Side chains at the interface of a minibinder and a surface adhesin domain

The starting design is a 66-residue minibinder that sits against its target mainly through its second helix, helped by the first helix and nearby loops. The target is a surface-adhesin protein E-like domain-containing protein from a Sphingomonadales bacterium. All structures and outcomes here are computed, and none has been confirmed by experiment.

Target sequence: MPLLLAISALISAPIAADPRWHRIAGDEYSVFYVEASTIRNEGGIRTAMTLTANAQPSDSGAYNIIVAVEYNCAAGSYRDMLFNYLDNDGNVLRKEEAQSGPAFRTPKPGSFNDLMMRFVCSGEGGTRVDEPLGDADSWFASH

Starting binder sequence: MVIEKVKRIIKKAFPNVFEVIDVEEDGDKVKVYLKDADGDILTLTVNKSDDSDTLLRKLLQLYMEL

Co-folded model of the target and the binder:
């Protein structure tokens, strides 16, 4: 159960510390963030809290998806473990766990997933922002 | 029908990114064939029971690999 505990700790822990959100990449459809203070090394895996902000919501009003991600930095692969769906005000609308034992995937070089992994594994890229929901609003207004 | 939800999400959230070109049903699963803007064929497997949130996430995951 250490993986589930680590994911739960990542979701809980950022509330207790000054968060360090970074915008990694985006376009007119979506913009992607990592909370750097949540990055943990556990058993050769880095885990991180990420956030995707979408320009358009789901039918339930979910503009944002917080994703707990596991990165195997040595292998260059990742897998998504937990999803929180948020409205535009940051209220959690729904939670979803990945199916048991999801496979690691190697991102296509240069893709958004690759850029996210490069930041989590190597500190490459990213722009510090105060908080992601307000940043995403400004991003979509200008893109 | 889950495919109609997928098409609606593509039109709303990812206009001009994906085009649904075929579907295959196998029990509770639906395999959706998509064409991206470059003409490459992609596949997405969804469950008939997936709600809008899960479908958006699955499409987003595919989009993040383009």
């Amino acid at each position: 159960m250490p993986l589930l505990l680590a994911i739960s700790a990542l979701i809980s822990a950022p509330i207790a510390a000054d968060p360090r959100w970074h915008r990694i990449a985006g376009d007119e459809y979506s913009v992607f963030y990592v909370e750097a203070s949540t990055i943990r090394n556990e058993g050769g895996i880095r885990t991180a809290m990420t956030l995707t902000a979408n320009a358009q919501p789901s039918d339930s009003g979910a503009y944002n998806i917080i994703v707990a991600v596991e990165y195997n930095c040595a292998a260059g692969s990742y897998r998504d473990m937990l999803f929180n769906y948020l409205d535009n005000d940051g209220n959690v609308l729904r939670k979803e766990e990945a199916q048991s034992g999801p496979a690691f995937r190697t991102p296509k070089p240069g893709s958004f997933n690759d850029l996210m992994m490069r930041f989590v594994c190597s500190g490459e890229g990213g722009t510090r922002v105060d908080e992601p929901l307000g940043d995403a609003d400004s991003w979509f207004a200008s893109h | 029908m889950v495919i109609e939800k997928v098409k609606r999400i593509i039109k709303k959230a990812f206009p001009n990114v994906f085009e649904v070109i075929d579907v295959e049903e196998d029990g509770d699963k639906v395999k959706v064939y998509l064409k991206d803007a470059d003409g490459d064929i992609l596949t997405l497997t969804v469950n008939k029971s997936d709600d809008s949130d899960t479908l958006l996430r699955k499409l987003l995951q595919l989009y993040m690999e383009l």

The binder's second helix lies across the target's strands. It begins near the target's S58, D59, S60 and R94, passes over F83, Y85 and F32, and ends against F112 and N113 in a target helix. The binder's first helix meets the target loop from Q56 to D59, and the binder loop that follows rests on the target's Y29. Each design below is made from the working design, the best so far, and compared with it. Mutations always refer to the binder.

Design 1. E65L replaces a glutamate near the end of the second helix that hydrogen-bonds to the target's Y78, N113 and K108 backbone and leans on P107. In complex with the target, the variant is predicted to lose a great deal of affinity. Leucine touches the target's Y78 and R105 but cannot hydrogen-bond through its side chain, which probably leaves this polar site unsatisfied. The starting design stays.

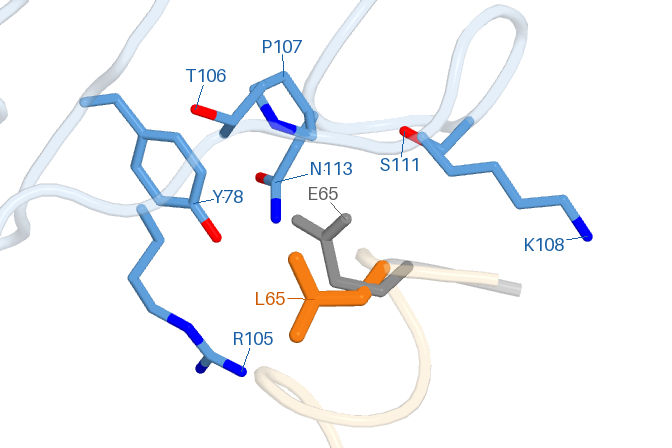
E65L near the target's Y78, R105 and N113, with the old side chain in gray, the new one in orange and target residues in blue. Dashes in these pictures mark polar contacts in a single prediction; the text follows the consensus of the predictions, so the two can differ.

Design 2. D51L+S52D changes a loop aspartate that forms a salt bridge with the target's R94, and a serine at the start of the second helix that hydrogen-bonds to the target's D59 backbone. Predicted binding is severely impaired. L51 makes no lasting contact, D52 puts a negative charge beside D59, and the binder's T54 loses its hydrogen bonds to R94 and E96. Either the lost attraction or the new repulsion could be responsible, and the pair is dropped.

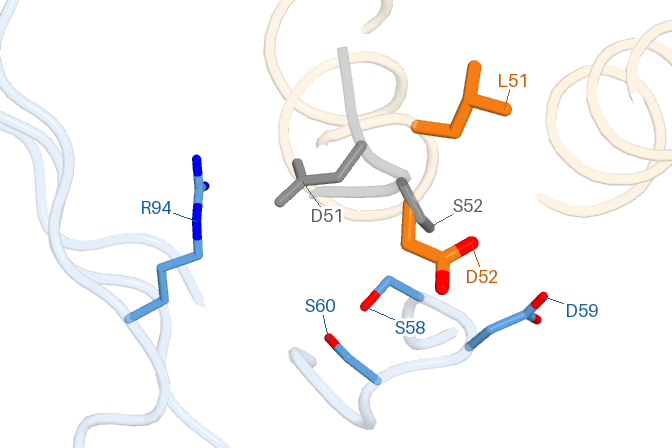
D51L+S52D with the target's S58, D59, S60 and R94.

Design 3. A13N+Q61D changes a first-helix alanine that only grazes the target's Y29 and Q56, and a second-helix glutamine that hydrogen-bonds to the target's D80. The pair is predicted to make the binder bind better. N13 hydrogen-bonds to the Q56 backbone, and D61 forms a salt bridge with the target's R105, although it also sits near the like-charged D80. The new polar contacts plausibly outweigh that repulsion, but neither mutation can be credited alone. Both enter the working design.

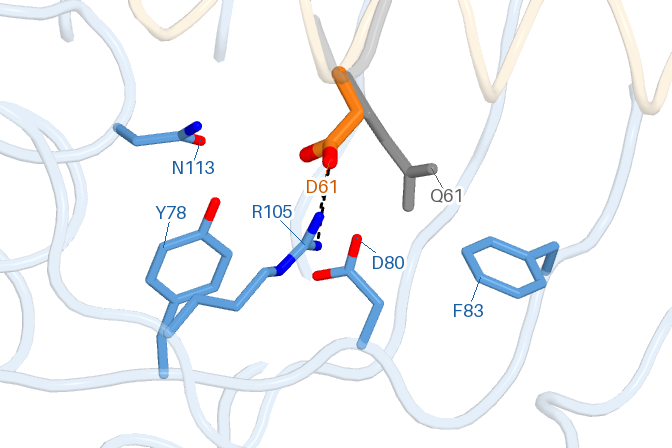
Q61D among the target's Y78, D80, R105 and N113.

Design 4. E65N alters the glutamate that bonds to the target's Y78, N113 and K108 backbone. The model treats this as an affinity-enhancing change. Asparagine gives up K108 and P107 but keeps the hydrogen bonds to Y78 and N113. Further along the helix, the binder's D53 gains a backbone hydrogen bond to the target's Y85 and L56 reaches the target's I65, while R57 lets go of Y85. A shorter, neutral side chain may seat the helix better, especially with the acidic D61 now one turn away. E65N is carried forward.

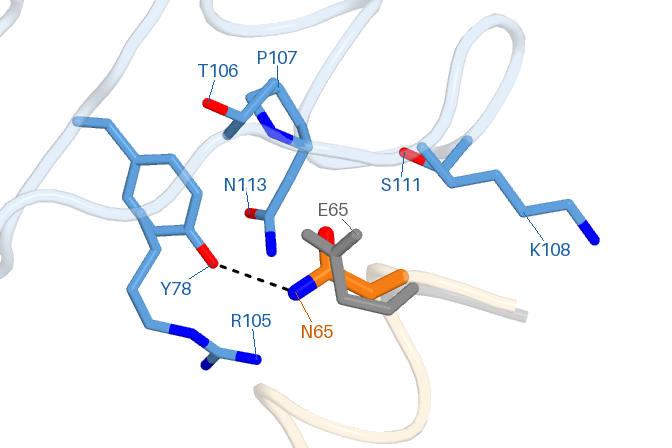
E65N with the target's Y78, P107, K108 and N113.

Design 5. N13L+P15W replaces the asparagine bonded to the target's Q56 backbone and a loop proline that rests on the target's Y29 and bonds to it through the backbone. Binding is expected to be impaired. L13 lies against the target's N54, Q56 and P57, and W15 still touches Y29, but both hydrogen bonds are gone. Added nonpolar surface seems a poor trade for them, though the two effects cannot be separated. Neither mutation is kept.

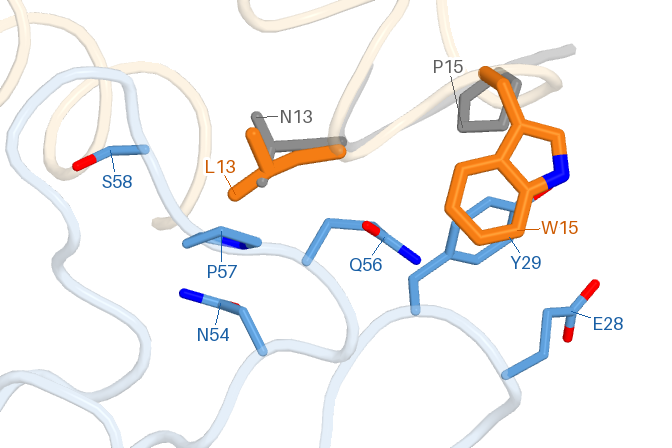
N13L+P15W near the target's Y29, N54, Q56 and P57.

Design 6. R8K+I21V changes a first-helix arginine paired with the target's D59, and a first-strand isoleucine that lies off the interface. The binder is predicted to bind about as well as before. K8 preserves the salt bridge and V21 stays clear of the target, so either positive side chain appears to serve D59. The working design stands.

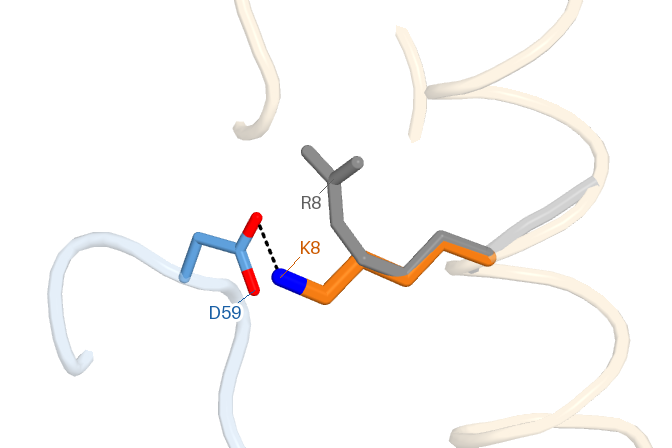
R8K beside the target's D59.

Design 7. A37R mutates a loop alanine that has no persistent contact with the target. The change is computed to be affinity-neutral. Arginine finds no partner either, presumably because the position is too far from the target, and it is not adopted.

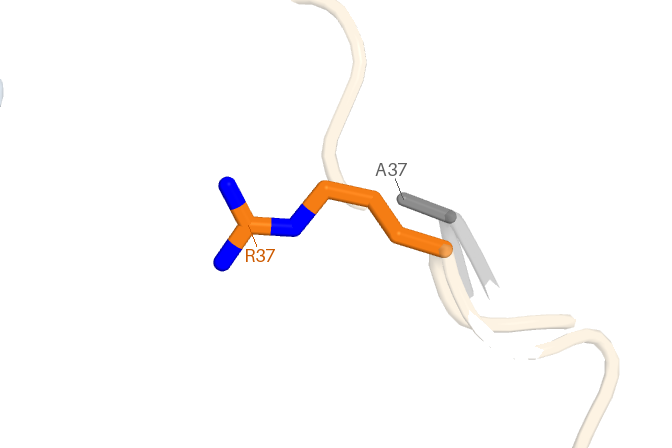
A37R, with no target residue near enough to be drawn.

Design 8. S52K+N65Q changes the serine lying against the target's D59 and the asparagine bonded to the target's Y78 and N113. Modelled binding is strongly impaired. K52 touches D59 without forming a salt bridge, and Q65 holds Y78 but loses N113. The contacts that the binder's D53 and L56 gained in design 4 also disappear. Losing N113 echoes design 1 and is a likely cause, though the lysine may contribute. Both mutations are set aside.

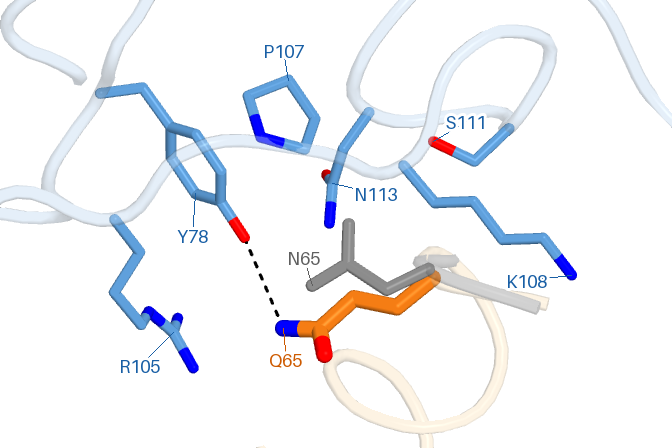
N65Q with the target's Y78, R105 and N113.

Design 9. R57A shortens a second-helix arginine that lies against the target's F83 and forms a salt bridge with its E96. The mutation is predicted to make little difference to binding. Alanine touches F83 and Y85, and the salt bridge is lost, as is the backbone bond from the binder's D53 to Y85. An exposed ion pair often adds little because water competes for both charges, which may be the case here. The working design keeps R57.

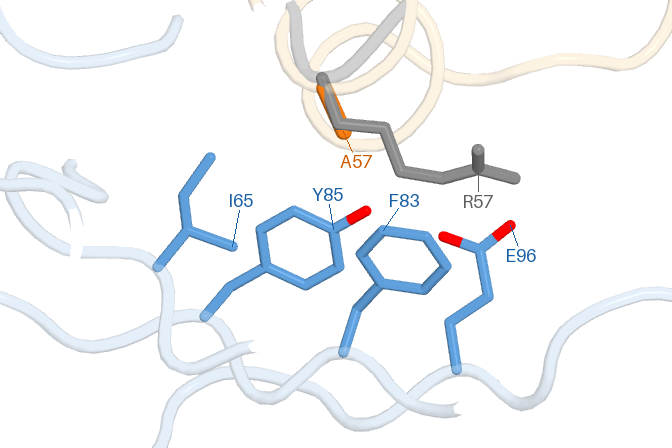
R57A facing the target's F83, Y85 and E96.

Design 10. F14Y adds a hydroxyl to a loop phenylalanine that just brushes the target's Y29. The prediction is an affinity-neutral change. Tyrosine settles more fully against Y29, but its hydroxyl gains no hydrogen bond, and the extra contact is probably too modest to matter. F14 is retained.

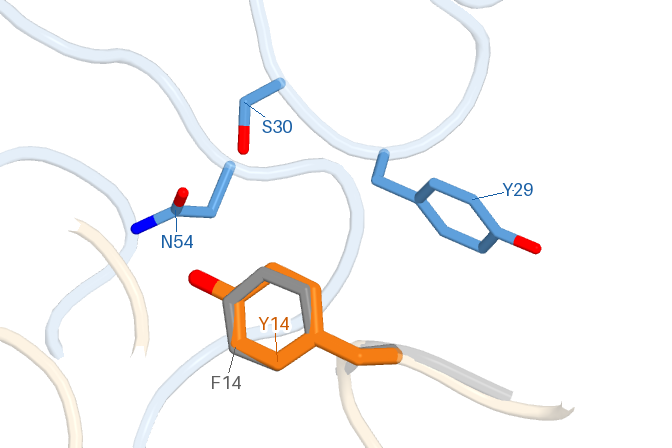
F14Y near the target's Y29, S30 and N54.

Design 11. R8K+R57A changes both the arginine paired with the target's D59 and the one paired with its E96. Predicted binding is essentially unchanged. K8 keeps its salt bridge, and A57 again rests on the target's F83 and Y85. The mutations appear no more consequential together than in their earlier settings, and the working design stays.

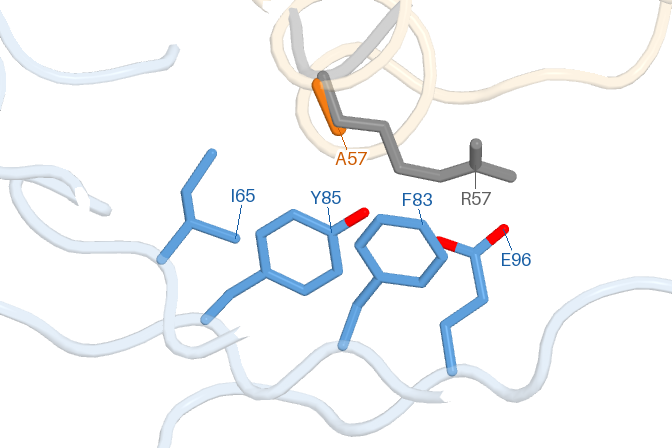
R57A with the target's I65, F83, Y85 and E96.

Design 12. L60V shrinks a second-helix leucine that touches the target's T52. The binder is expected to bind much as it did. Valine only skims the target's F32, T52 and N54, while the binder's R57 regains Y85 and F14 meets Y29. Those gains may offset the looser fit, or the leucine may contribute little. The mutation is not carried forward.

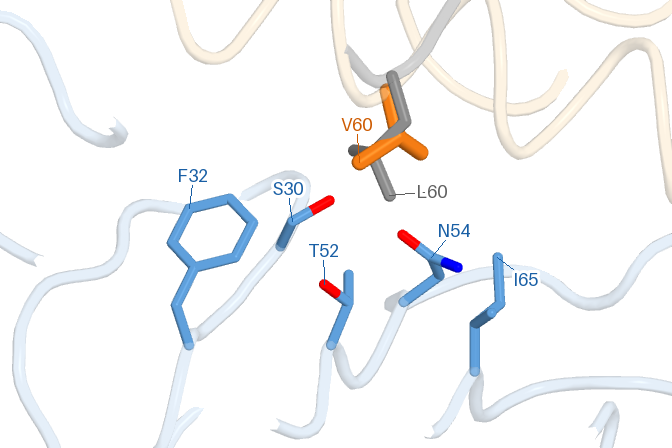
L60V opposite the target's F32, T52 and N54.

Design 13. T54H+N65L replaces a second-helix threonine that hydrogen-bonds to the target's R94 and E96, along with the asparagine bonded to the target's Y78 and N113. The computed effect is a large reduction in affinity. H54 keeps E96 but loses R94, and L65 lies against Y78 and R105 without hydrogen bonds. Leucine was costly by itself in design 1, so it is the likelier cause, and the effect of histidine remains unknown. The pair is discarded.

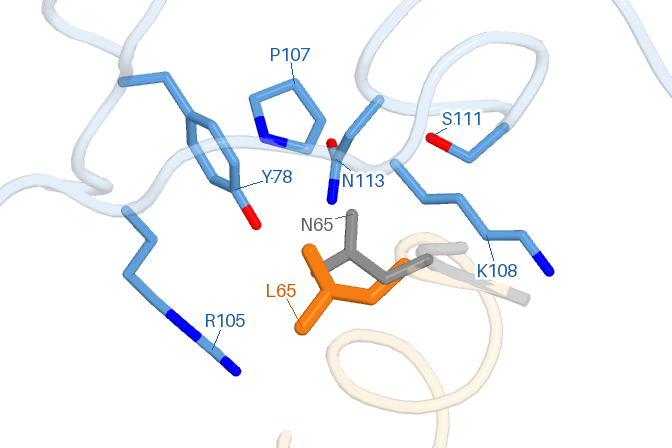
N65L among the target's Y78, R105 and N113.

Design 14. D51K reverses the charge of the loop aspartate paired with the target's R94. Modelled binding is about the same. Lysine lies against R94 despite their like charges, while the binder's D53 takes over the salt bridge and S52 hydrogen-bonds to the target's D59. The neighbors seem to compensate for the lost pairing. The working design keeps D51.

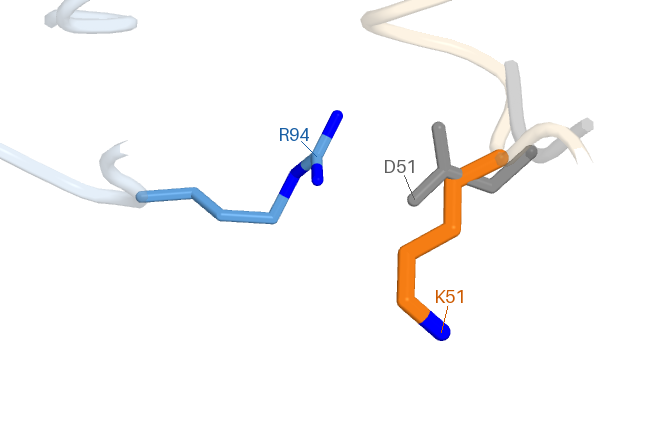
D51K beside the target's R94.

Design 15. R8K+K12T changes the arginine paired with the target's D59, and a first-helix lysine that lies along the target's Q56 and P57 and bonds to the P57 backbone. The pair is predicted to leave the binder binding no differently. K8 holds D59, while T12 touches only Q56. The P57 contacts therefore look dispensable in this setting. Neither mutation is adopted.

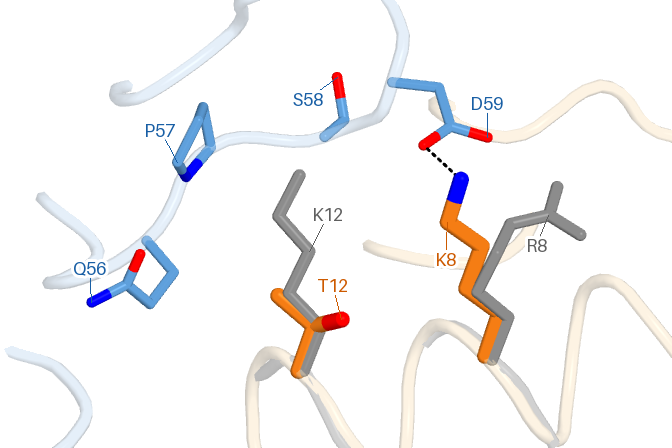
R8K+K12T along the target's Q56, P57, S58 and D59.

Design 16. N13H+M64Y replaces the asparagine bonded to the target's Q56 backbone and a second-helix methionine nestled against the target's F32, F112 and N113. In the model, the combination is affinity-neutral. H13 rests on Q56 and P57 without the hydrogen bond. Y64 keeps F32, F112 and the backbone bonds to the target's S111, F112 and N113, and adds hydrogen bonds to D27 and the S30 backbone. The site evidently has room for a ring, though a gain there could be masking a loss at position 13. The working design stands.

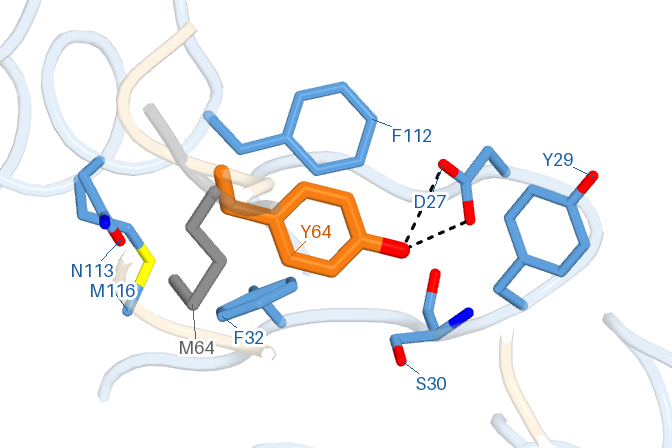
M64Y with the target's D27, S30, F32, F112 and N113.

Design 17. D51M puts methionine in place of the aspartate paired with the target's R94. Predicted binding is greatly impaired. M51 makes no sustained contact, and the binder's T54 loses the target's E96, even as the binder's D50 and D53 pair with R94. Since lysine is tolerated here, the missing negative charge cannot be the whole explanation. A nonpolar residue may unsettle this polar junction, as leucine may in design 2, but the contacts do not establish the cause. D51 stays.

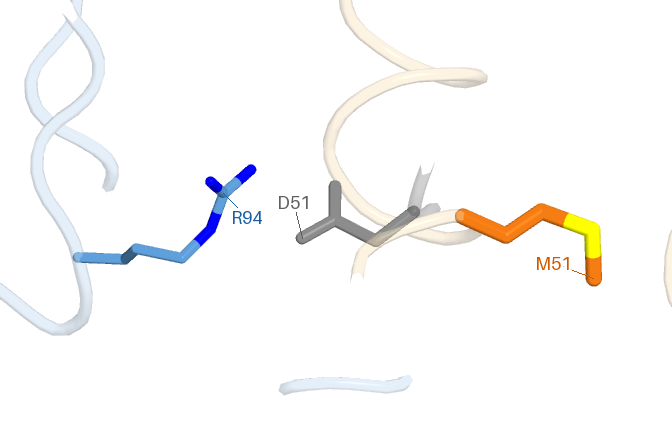
D51M near the target's R94.

The best design overall is design 4, which carries A13N+Q61D+E65N and is predicted to bind far better than the start, with a confidently modelled interface.

Final binder sequence: MVIEKVKRIIKKNFPNVFEVIDVEEDGDKVKVYLKDADGDILTLTVNKSDDSDTLLRKLLDLYMNL

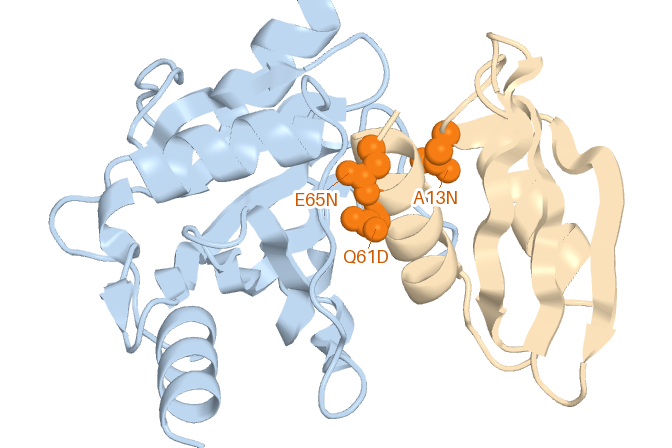
The final complex, with the target in pale blue, the binder in pale orange and the side chains that differ from the start as orange spheres.

The predictions favor a binder with well-matched polar residues at both ends of its second helix. At position 65 they prefer asparagine, which bonds to the target's Y78 and N113; every design that loses the N113 bond from this side chain fares far worse. Nearby, the binder's D61 pairs with R105 and, in the final model, also bonds to Y78 and N113. It is favored jointly with N13, which bonds to the target's Q56 backbone. At the other end, the binder's D51, D53 and T54 engage the target's S58, S60, R94 and E96, and position 51 accepts aspartate or lysine.

The binder's Y63 and M64 cover the target's aromatic patch of Y29, F32 and F112, with tyrosine also tolerated at 64 alongside H13. Position 8 takes arginine or lysine opposite the target's D59, and positions 12, 57 and 60 accept smaller residues with little predicted change. The models argue against leucine at 65 and methionine at 51, and, less certainly because they come only in pairs, against glutamine at 65, leucine at 51, charged residues at 52 and the bulky N13L+P15W combination.